# Nanobody edits at a strand-and-loop site on a magnesium transporter

The target is a magnesium transporter from Verrucomicrobiota, of which the sequence here may represent a single domain. Its site consists of β-strands bearing aromatic, aliphatic and polar side chains, together with an adjoining glycine-rich loop.

Target sequence: MPSLDHPEDRPHPFVYFIKIRNHSNERVCIQGRKWLVHEDATDDVIVVEGDGVVGQTPNLGPGEEFSYNSYHVTRGSGHAEGAFFGLTENGRRIVVRIPRFIMKLPEWA

Starting nanobody (VHH) sequence: QVQLQESGGGLVQAGGSLRLSCAASGSSVSGYEMGWYRQAPGKEREFVAGINWVGLTNYADSVKGRFTISRDNDTVYLQMNSLKPEDTAVYYCAAERSRGYGGFSDMDYWGQGTQVTVSS

Here is the predicted structure of the unmutated complex.
């Protein structure tokens, strides 16, 4: 674990699991994501965006799924919302919204 | 600057095992996302496995259950079991400074690569 020099920074890693399942009748390739992370104690919104999902661009046929885990460091409890971005096999752009979820302070913090 | 050096590659028969190592030097990588990527001839470099700074691991579907990434300080390992000819590639170690969220999207440092060849 990295050492934190400023204890009042965001020392709490909230670990989460995501499952992306293709419920459509088209093959889709997930190419990136954007997250908005809201902390309960402040008005701050942390924006996380980038290419891929844990270094991958899942190519999902109908009914197929991709699962991964990841984390956000925060000062305390909050919530997150996000979206995945991708393309269908014929090049049409899609956006898949992620339902808002709550992040609770880890018990070992 | 971080320098990464892979070792442990070689020729192995299908069904066999290899363990790759990646030694980091220059600076500590304790705050880094560490990963293994591979590139077969004529193909794009692809993610194989990653271990983030909080210790969570992710794997490409093609290697799940067969490969295990681990780390010990500034050394990262990839244990490769039940190897298949399609695992033949140059394997690269890579590192990305953590930004406080999950990574592997924009690796900052890359090793020179080590060849793994799996014969049928």

All structures and changes in binding are computed predictions, unconfirmed by measurement. Numbering runs sequentially along each chain and follows no antibody scheme. Each step edits the parent sequence, meaning the best binder so far.

## CDR3 and CDR1

Step 1 changes Phe104 to Pro in the binder's CDR3, where the phenyl ring rests against target Val54. Benchmarked against the parent sequence, the variant ranks far lower for predicted binding. It has no reliable docked position. Proline removes the aromatic ring and restricts the backbone, either of which could unsettle the loop.

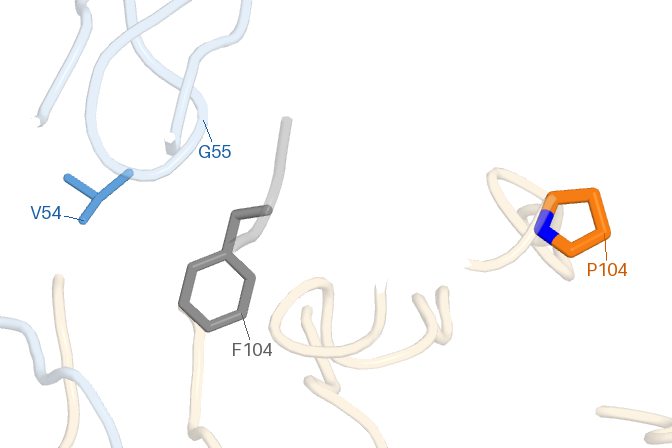
Phe104 to Pro is overlaid on the parent pose near target Val54 and Gly55, with the old side chain gray, the new one orange and target residues blue. In every panel, a dashed line is a polar contact in that particular model; the text goes by what most predictions agree on, which may be fewer bonds.

Step 2 combines Ser30 to Ile and Glu33 to Pro in CDR1 with Gly103 to Pro in CDR3. Ser30 makes no lasting contact, Glu33 packs and hydrogen-bonds with target Tyr71, and Gly103 grazes target Val54 and Gly55. The variant is predicted to bind much less strongly than the parent sequence. Its placement is uncertain. Losing the glutamate and stiffening the loops are plausible causes that cannot be separated here.

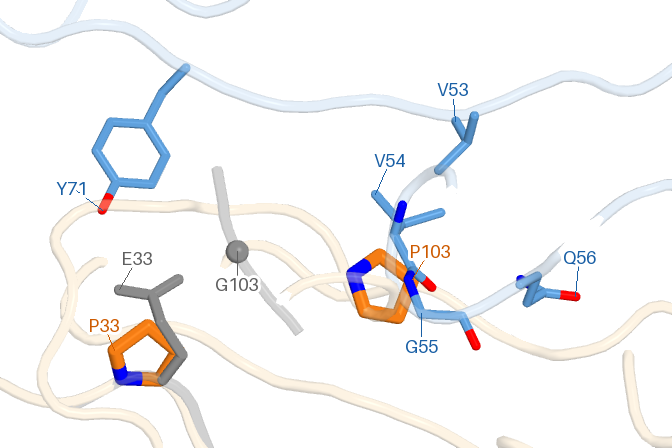
Gly103 to Pro and Glu33 to Pro are overlaid on the parent pose near target Val54, Gly55 and Tyr71.

Step 3 changes Tyr101 to Phe in CDR3. The tyrosine lies against target Val48, and its backbone hydrogen-bonds to target Tyr71. The edit makes predicted binding far weaker, and no dependable complex emerges. Only a hydroxyl is removed, so that group appears to matter, although the contacts do not show why.

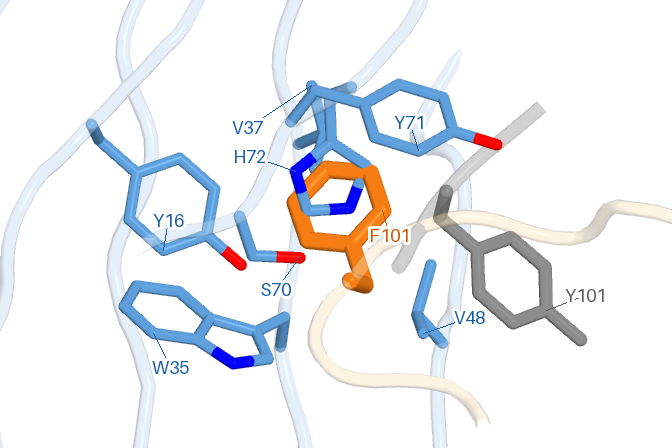
Tyr101 to Phe is overlaid on the parent pose among target Trp35, Val48 and Tyr71.

Step 4 joins Tyr59 to Arg, in CDR2, with Tyr101 to Phe and Phe104 to Tyr. Tyr59 brushes target Gln56, while the CDR3 rings meet target Val48 and Val54. The combination is predicted to impair binding severely. The binder cannot be placed reliably, and the edit at position 101 could suffice to explain this.

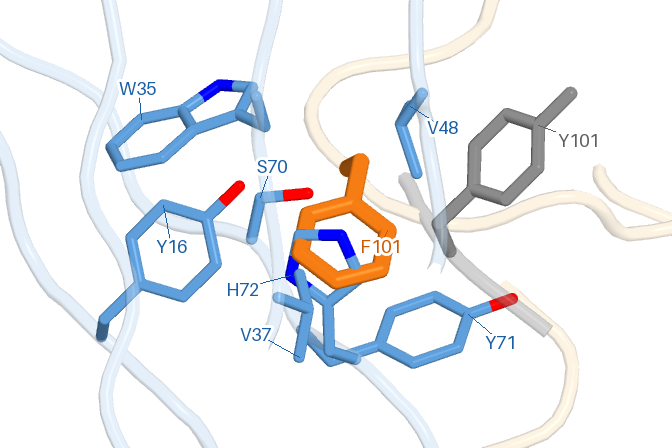
Tyr101 to Phe, from the combined variant, is overlaid on the parent pose near target Tyr16, Val48 and His72.

Step 5 changes Ser30 to Asn, at a CDR1 position without a persistent target partner. Adding this edit is expected to make binding about the same, and the parent sequence is retained. Asn30 also finds no partner, which probably explains the tolerance. Elsewhere, binder Trp53 reaches target Leu4, and binder Tyr101 loses its backbone bond to target Tyr71.

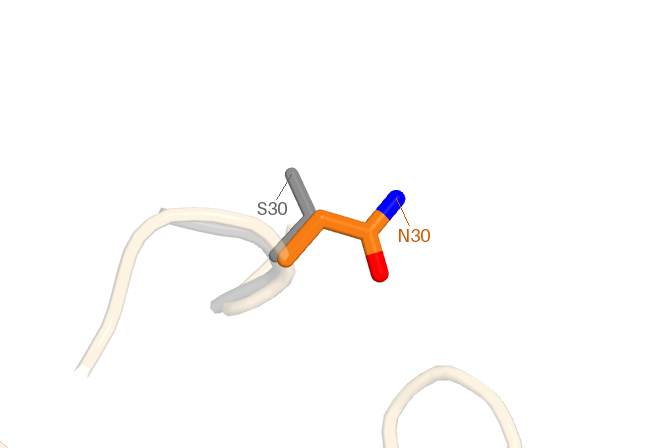
Ser30 to Asn is shown with no target residue near enough to draw.

## CDR2 and CDR3 across the strands and loop

Step 6 combines Asn52 to Thr and Tyr59 to Phe in CDR2 with Ser105 to Asn in CDR3. Asn52 sits against target Tyr71, Tyr59 skims target Gln56, and Ser105 lightly meets target Arg33 and Asp51. Following these edits, the complex is predicted to be more stable, and the variant becomes the parent sequence.

Thr52 and Phe59 keep their predecessors' contacts, whereas Asn105 packs against target Asp51 and Gly52 and hydrogen-bonds to the backbone of target Val53 and Gly55. Binder Leu56 gains contact with target Tyr71, while binder Trp53 and Gly102 release target Val73 and Arg33, respectively. An amide suits exposed backbone because it both donates and accepts hydrogen bonds, but this step isolates no single edit.

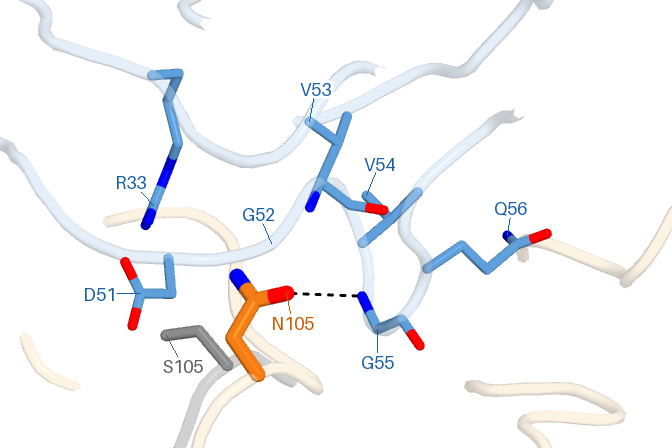
Ser105 to Asn is shown beside target Arg33 and the stretch from Asp51 to Gln56.

Step 7 changes Tyr101 to Leu, replacing the ring that meets target Val48. Compared with the parent sequence, the variant ranks lower for predicted binding. Leu101 touches target Tyr16, Trp35, Val48 and His72, and its backbone bonds to target Arg33, Ser70 and Tyr71. Binder Gly102 trades its backbone pairing with target Tyr71 for other bonds, and binder Gly100 loses its pairing with target Val73. Tyrosine may support a loop arrangement worth more than the new contacts.

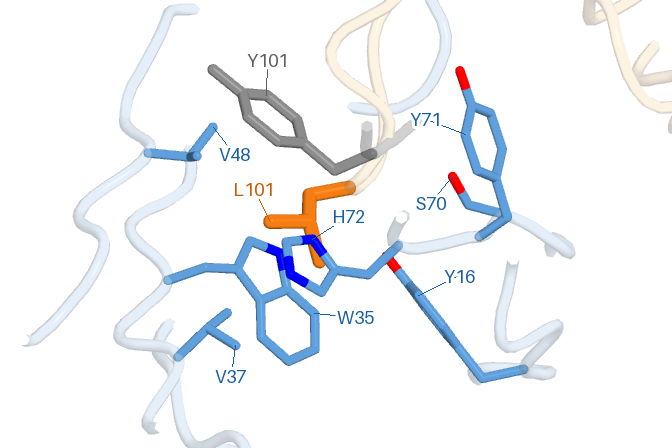
Tyr101 to Leu is shown near target Tyr16, Trp35, Val48 and His72, with the old binder overlaid on the new pose.

Step 8 changes binder Val54 to Leu in CDR2, where the valine contacts target Pro13. In the prediction, the variant binds more strongly than the parent sequence, and the edit is carried forward. Leu54 touches both Pro13 and Tyr71 of the target. Its extra carbon probably lets it bridge these rings and bury more nonpolar surface.

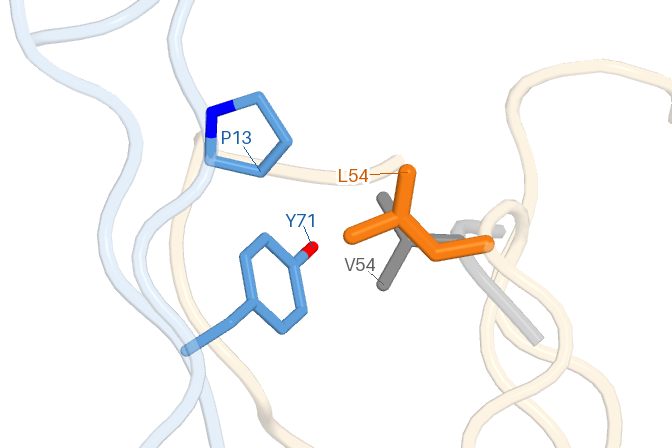
Val54 to Leu is shown with target Pro13 and Tyr71.

Step 9 changes Asn105 to His. In the current parent sequence, the asparagine rests on target Gly52 and bonds to the backbone of target Val53 and Gly55. The edit makes computed binding weaker. His105 contacts target Arg33 and Gly52 and bonds instead to the backbone of target Val54, suggesting that imidazole cannot reproduce the amide's geometry.

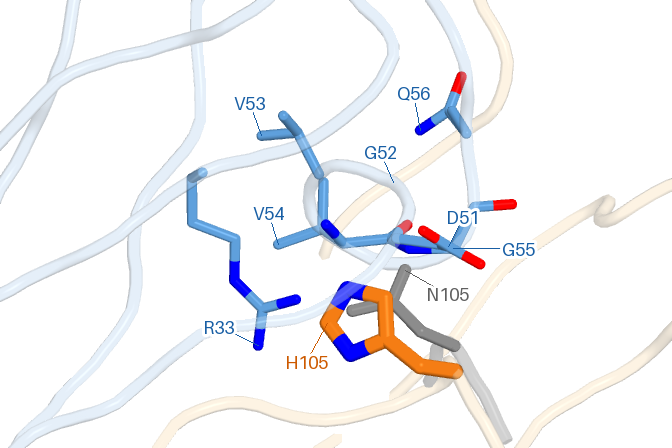
Asn105 to His is shown near target Arg33, Gly52 and Val54.

Step 10 reverts Asn105 to Ser, removing the same amide from the target loop. The reversion is predicted to impair binding. The shorter serine only grazes target Arg33 and Asp51. This isolates a benefit of Asn105, most likely its reach to the loop backbone.

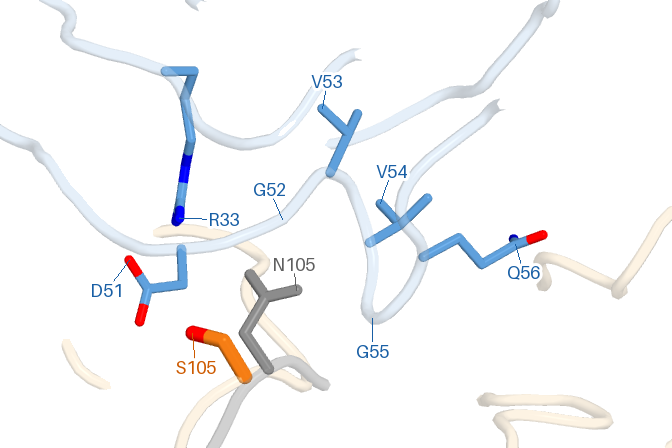
Asn105 to Ser is shown near target Arg33, Asp51, Val53 and Gly55.

## The strand contacts and their surroundings

Step 11 combines Leu56 to Val, Thr57 to Asp and Phe59 to Tyr in CDR2. Leu56 covers target Val15, Ser70 and Tyr71, the Thr57 backbone bonds to target Asn69, and Phe59 brushes target Gln56. Adding these edits is expected to make binding weaker. Val56 meets target Val15 and Asn69 but no longer Ser70 or Tyr71, while the other positions keep their contacts. Shorter reach may be responsible, though the new charge could also contribute.

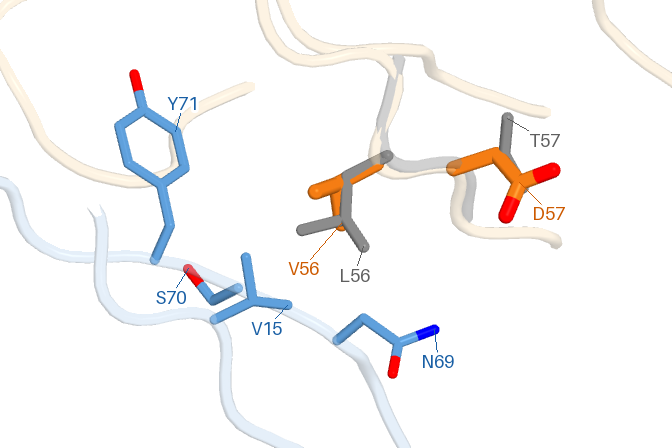
Leu56 to Val and Thr57 to Asp are shown with target Val15, Asn69, Ser70 and Tyr71.

Step 12 changes Leu56 to Phe, Phe59 to Trp and Phe104 to Gln. The old residues lie, respectively, on the target patch around Val15, at the edge of target Gln56 and against target Val54. Following these edits, the modelled complex is far less stable. No trustworthy pose results, perhaps because of crowding in CDR2 or lost nonpolar contact in CDR3.

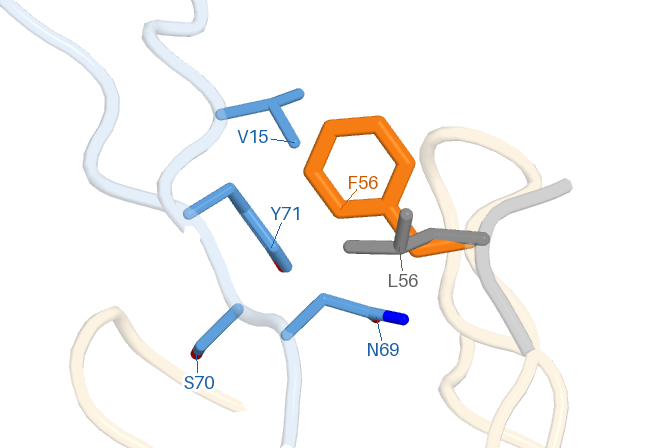
Leu56 to Phe is overlaid on the parent pose near target Val15, Ser70 and Tyr71.

Step 13 changes Leu56 to Ser, Gly100 to Trp and Asn105 to Met. Leu56 covers the target's Val15 patch, Gly100 pairs backbone to backbone with target Val73, and Asn105 bonds to the target loop. Benchmarked against the parent sequence, the variant ranks far lower for predicted binding. Its contacts cannot be assigned reliably, and because each edit alters an interface residue, any could be responsible.

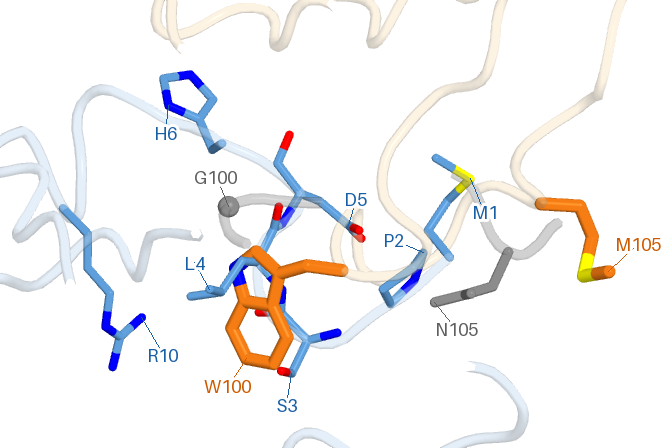
Gly100 to Trp and Asn105 to Met are overlaid on the parent pose, with target Met1 through His6 and Arg10.

Step 14 changes Arg97 to Asp, reversing the charge of a CDR3 residue that has no stable target contact. The variant is computed to bind less strongly than the parent sequence. Asp97 likewise stays unengaged, yet binder residues 100 to 102 lose their backbone bonds to target Val73 and Tyr71, while binder Gly103 pairs with target Gly55. Arg97 may therefore help shape the loop indirectly.

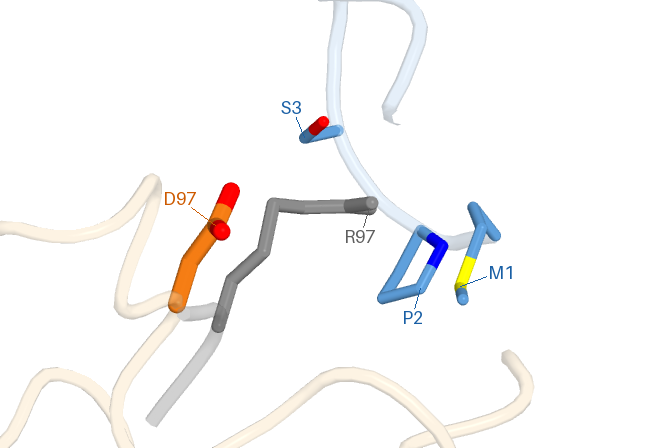
Arg97 to Asp is shown with target Met1, Pro2 and Ser3.

Step 15 changes Asn105 to Trp, replacing the amide bonded to target Val53 and Gly55. The edit probably makes little difference to predicted binding, and Asn105 stays. Trp105 spreads over target Asp51, Gly52, Gly55, Gln56 and Thr57. Binder Gly103 pairs with target Gly55, while binder Tyr101 and Gly102 lose their bonds to target Tyr71. Broad packing, beyond what histidine or serine supplies, may offset the missing hydrogen bonds.

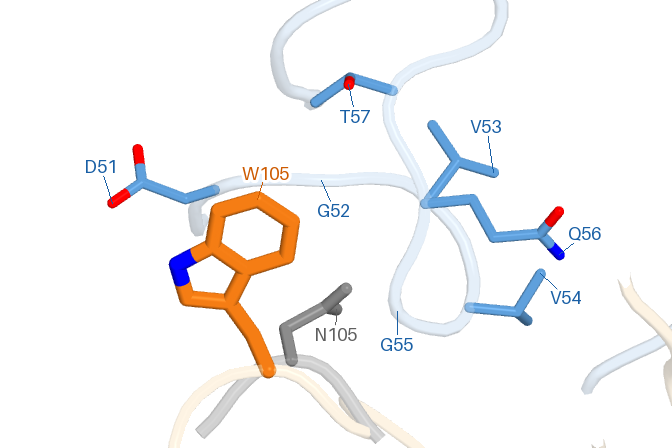
Asn105 to Trp is shown along target Asp51 through Thr57.

Step 16 changes Gly100 to Tyr, where the CDR3 backbone pairs with target Val73. Adding this edit is expected to make binding much weaker. Tyr100 keeps that pairing, packs against target Arg10 and Val73 and hydrogen-bonds to the arginine, but binder Tyr101 loses its bond to target Tyr71. The contacts hardly explain so large a loss; the loop may need a conformation that glycine adopts more easily.

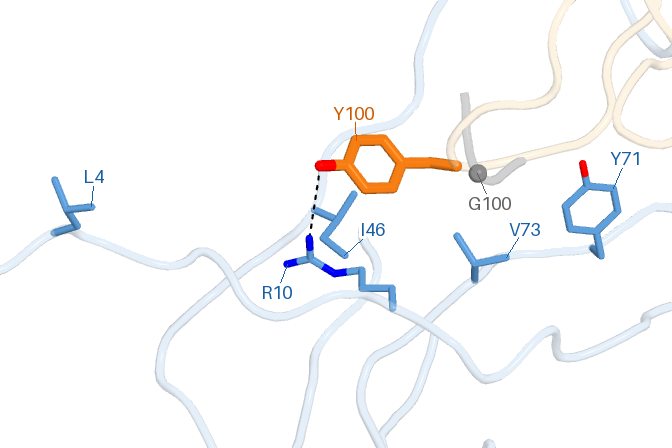
Gly100 to Tyr is shown near target Arg10, Tyr71 and Val73.

Step 17 combines Trp53 to Tyr, Leu56 to Ser and Asn58 to Gly in CDR2. Trp53 packs and hydrogen-bonds with target Tyr71, Leu56 covers the target's Val15 patch, and Asn58 touches target Val54 while bonding to the backbone of target Asn69. Following these edits, the complex is predicted to be far less stable. No convincing placement is found. Every side chain shrinks, so CDR2 plausibly loses much of its fit.

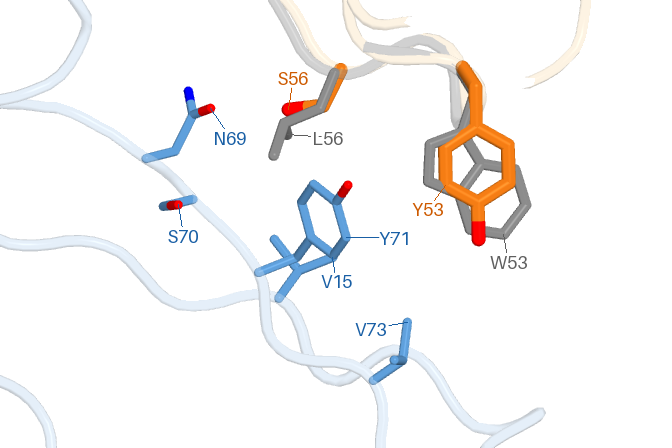
Leu56 to Ser and Trp53 to Tyr are overlaid on the parent pose near target Val15, Tyr71 and Val73.

Step 18 changes Gly102 to Ala, where CDR3 pairs with the backbone of target Tyr71. Benchmarked against the parent sequence, the variant ranks about equally for predicted binding, and glycine is kept. Ala102 gives up that pairing but packs against target Ser70 and Tyr71 and bonds through its backbone to the serine. Binder Asn105 shifts a bond from target Val53 to Asp51. These exchanges appear to balance.

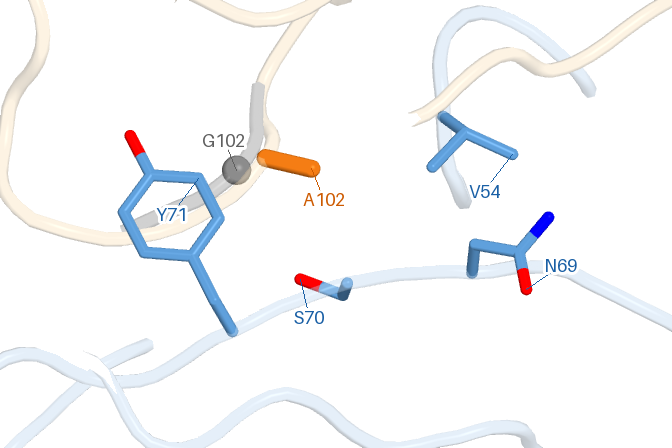
Gly102 to Ala is shown with target Val54, Asn69, Ser70 and Tyr71.

## The whole interface

The best design is that of step 8, carrying Asn52 to Thr, Val54 to Leu, Tyr59 to Phe and Ser105 to Asn. It is predicted to bind better than the starting nanobody, with moderate confidence in the modelled interface.

Final sequence: QVQLQESGGGLVQAGGSLRLSCAASGSSVSGYEMGWYRQAPGKEREFVAGITWLGLTNFADSVKGRFTISRDNDTVYLQMNSLKPEDTAVYYCAAERSRGYGGFNDMDYWGQGTQVTVSS

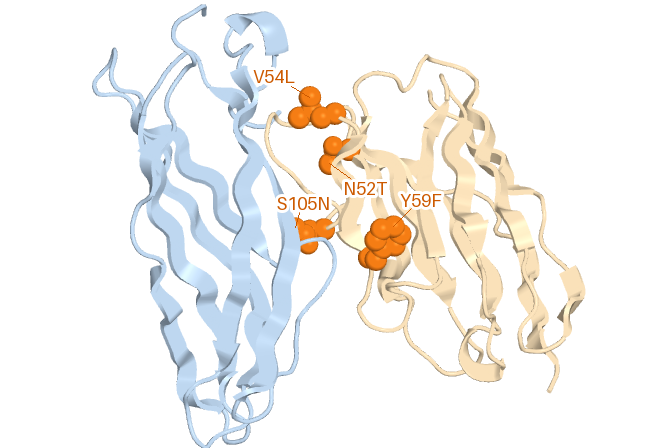
The final complex shows the target in pale blue and the binder in pale orange, with side chains that differ from the start as orange spheres.

The predictions favor a binder that surrounds target Tyr71, here with hydrogen bonds from Glu33, Trp53 and Ser98 and packing that includes Thr52, Leu54 and Leu56. Leucine outperforms valine at binder position 54, while support for Leu56 comes only from combined edits. Along the target strand from Tyr71 to Val73, they favor backbone bonding by CDR3, with glycine at 100, tyrosine at 101 and glycine or alanine at 102. At the target loop, where binder Phe47 and Asn58 also rest, they favor phenylalanine at 104 and asparagine at 105, with tryptophan a comparable alternative to the latter.

The predictions argue against proline at binder position 104, bulk at 100, phenylalanine or leucine at 101, serine or histidine at 105, and charge reversal at 97. Added contacts alone are a poor guide at this site, particularly when they cost CDR3 its backbone bonds to the target strand.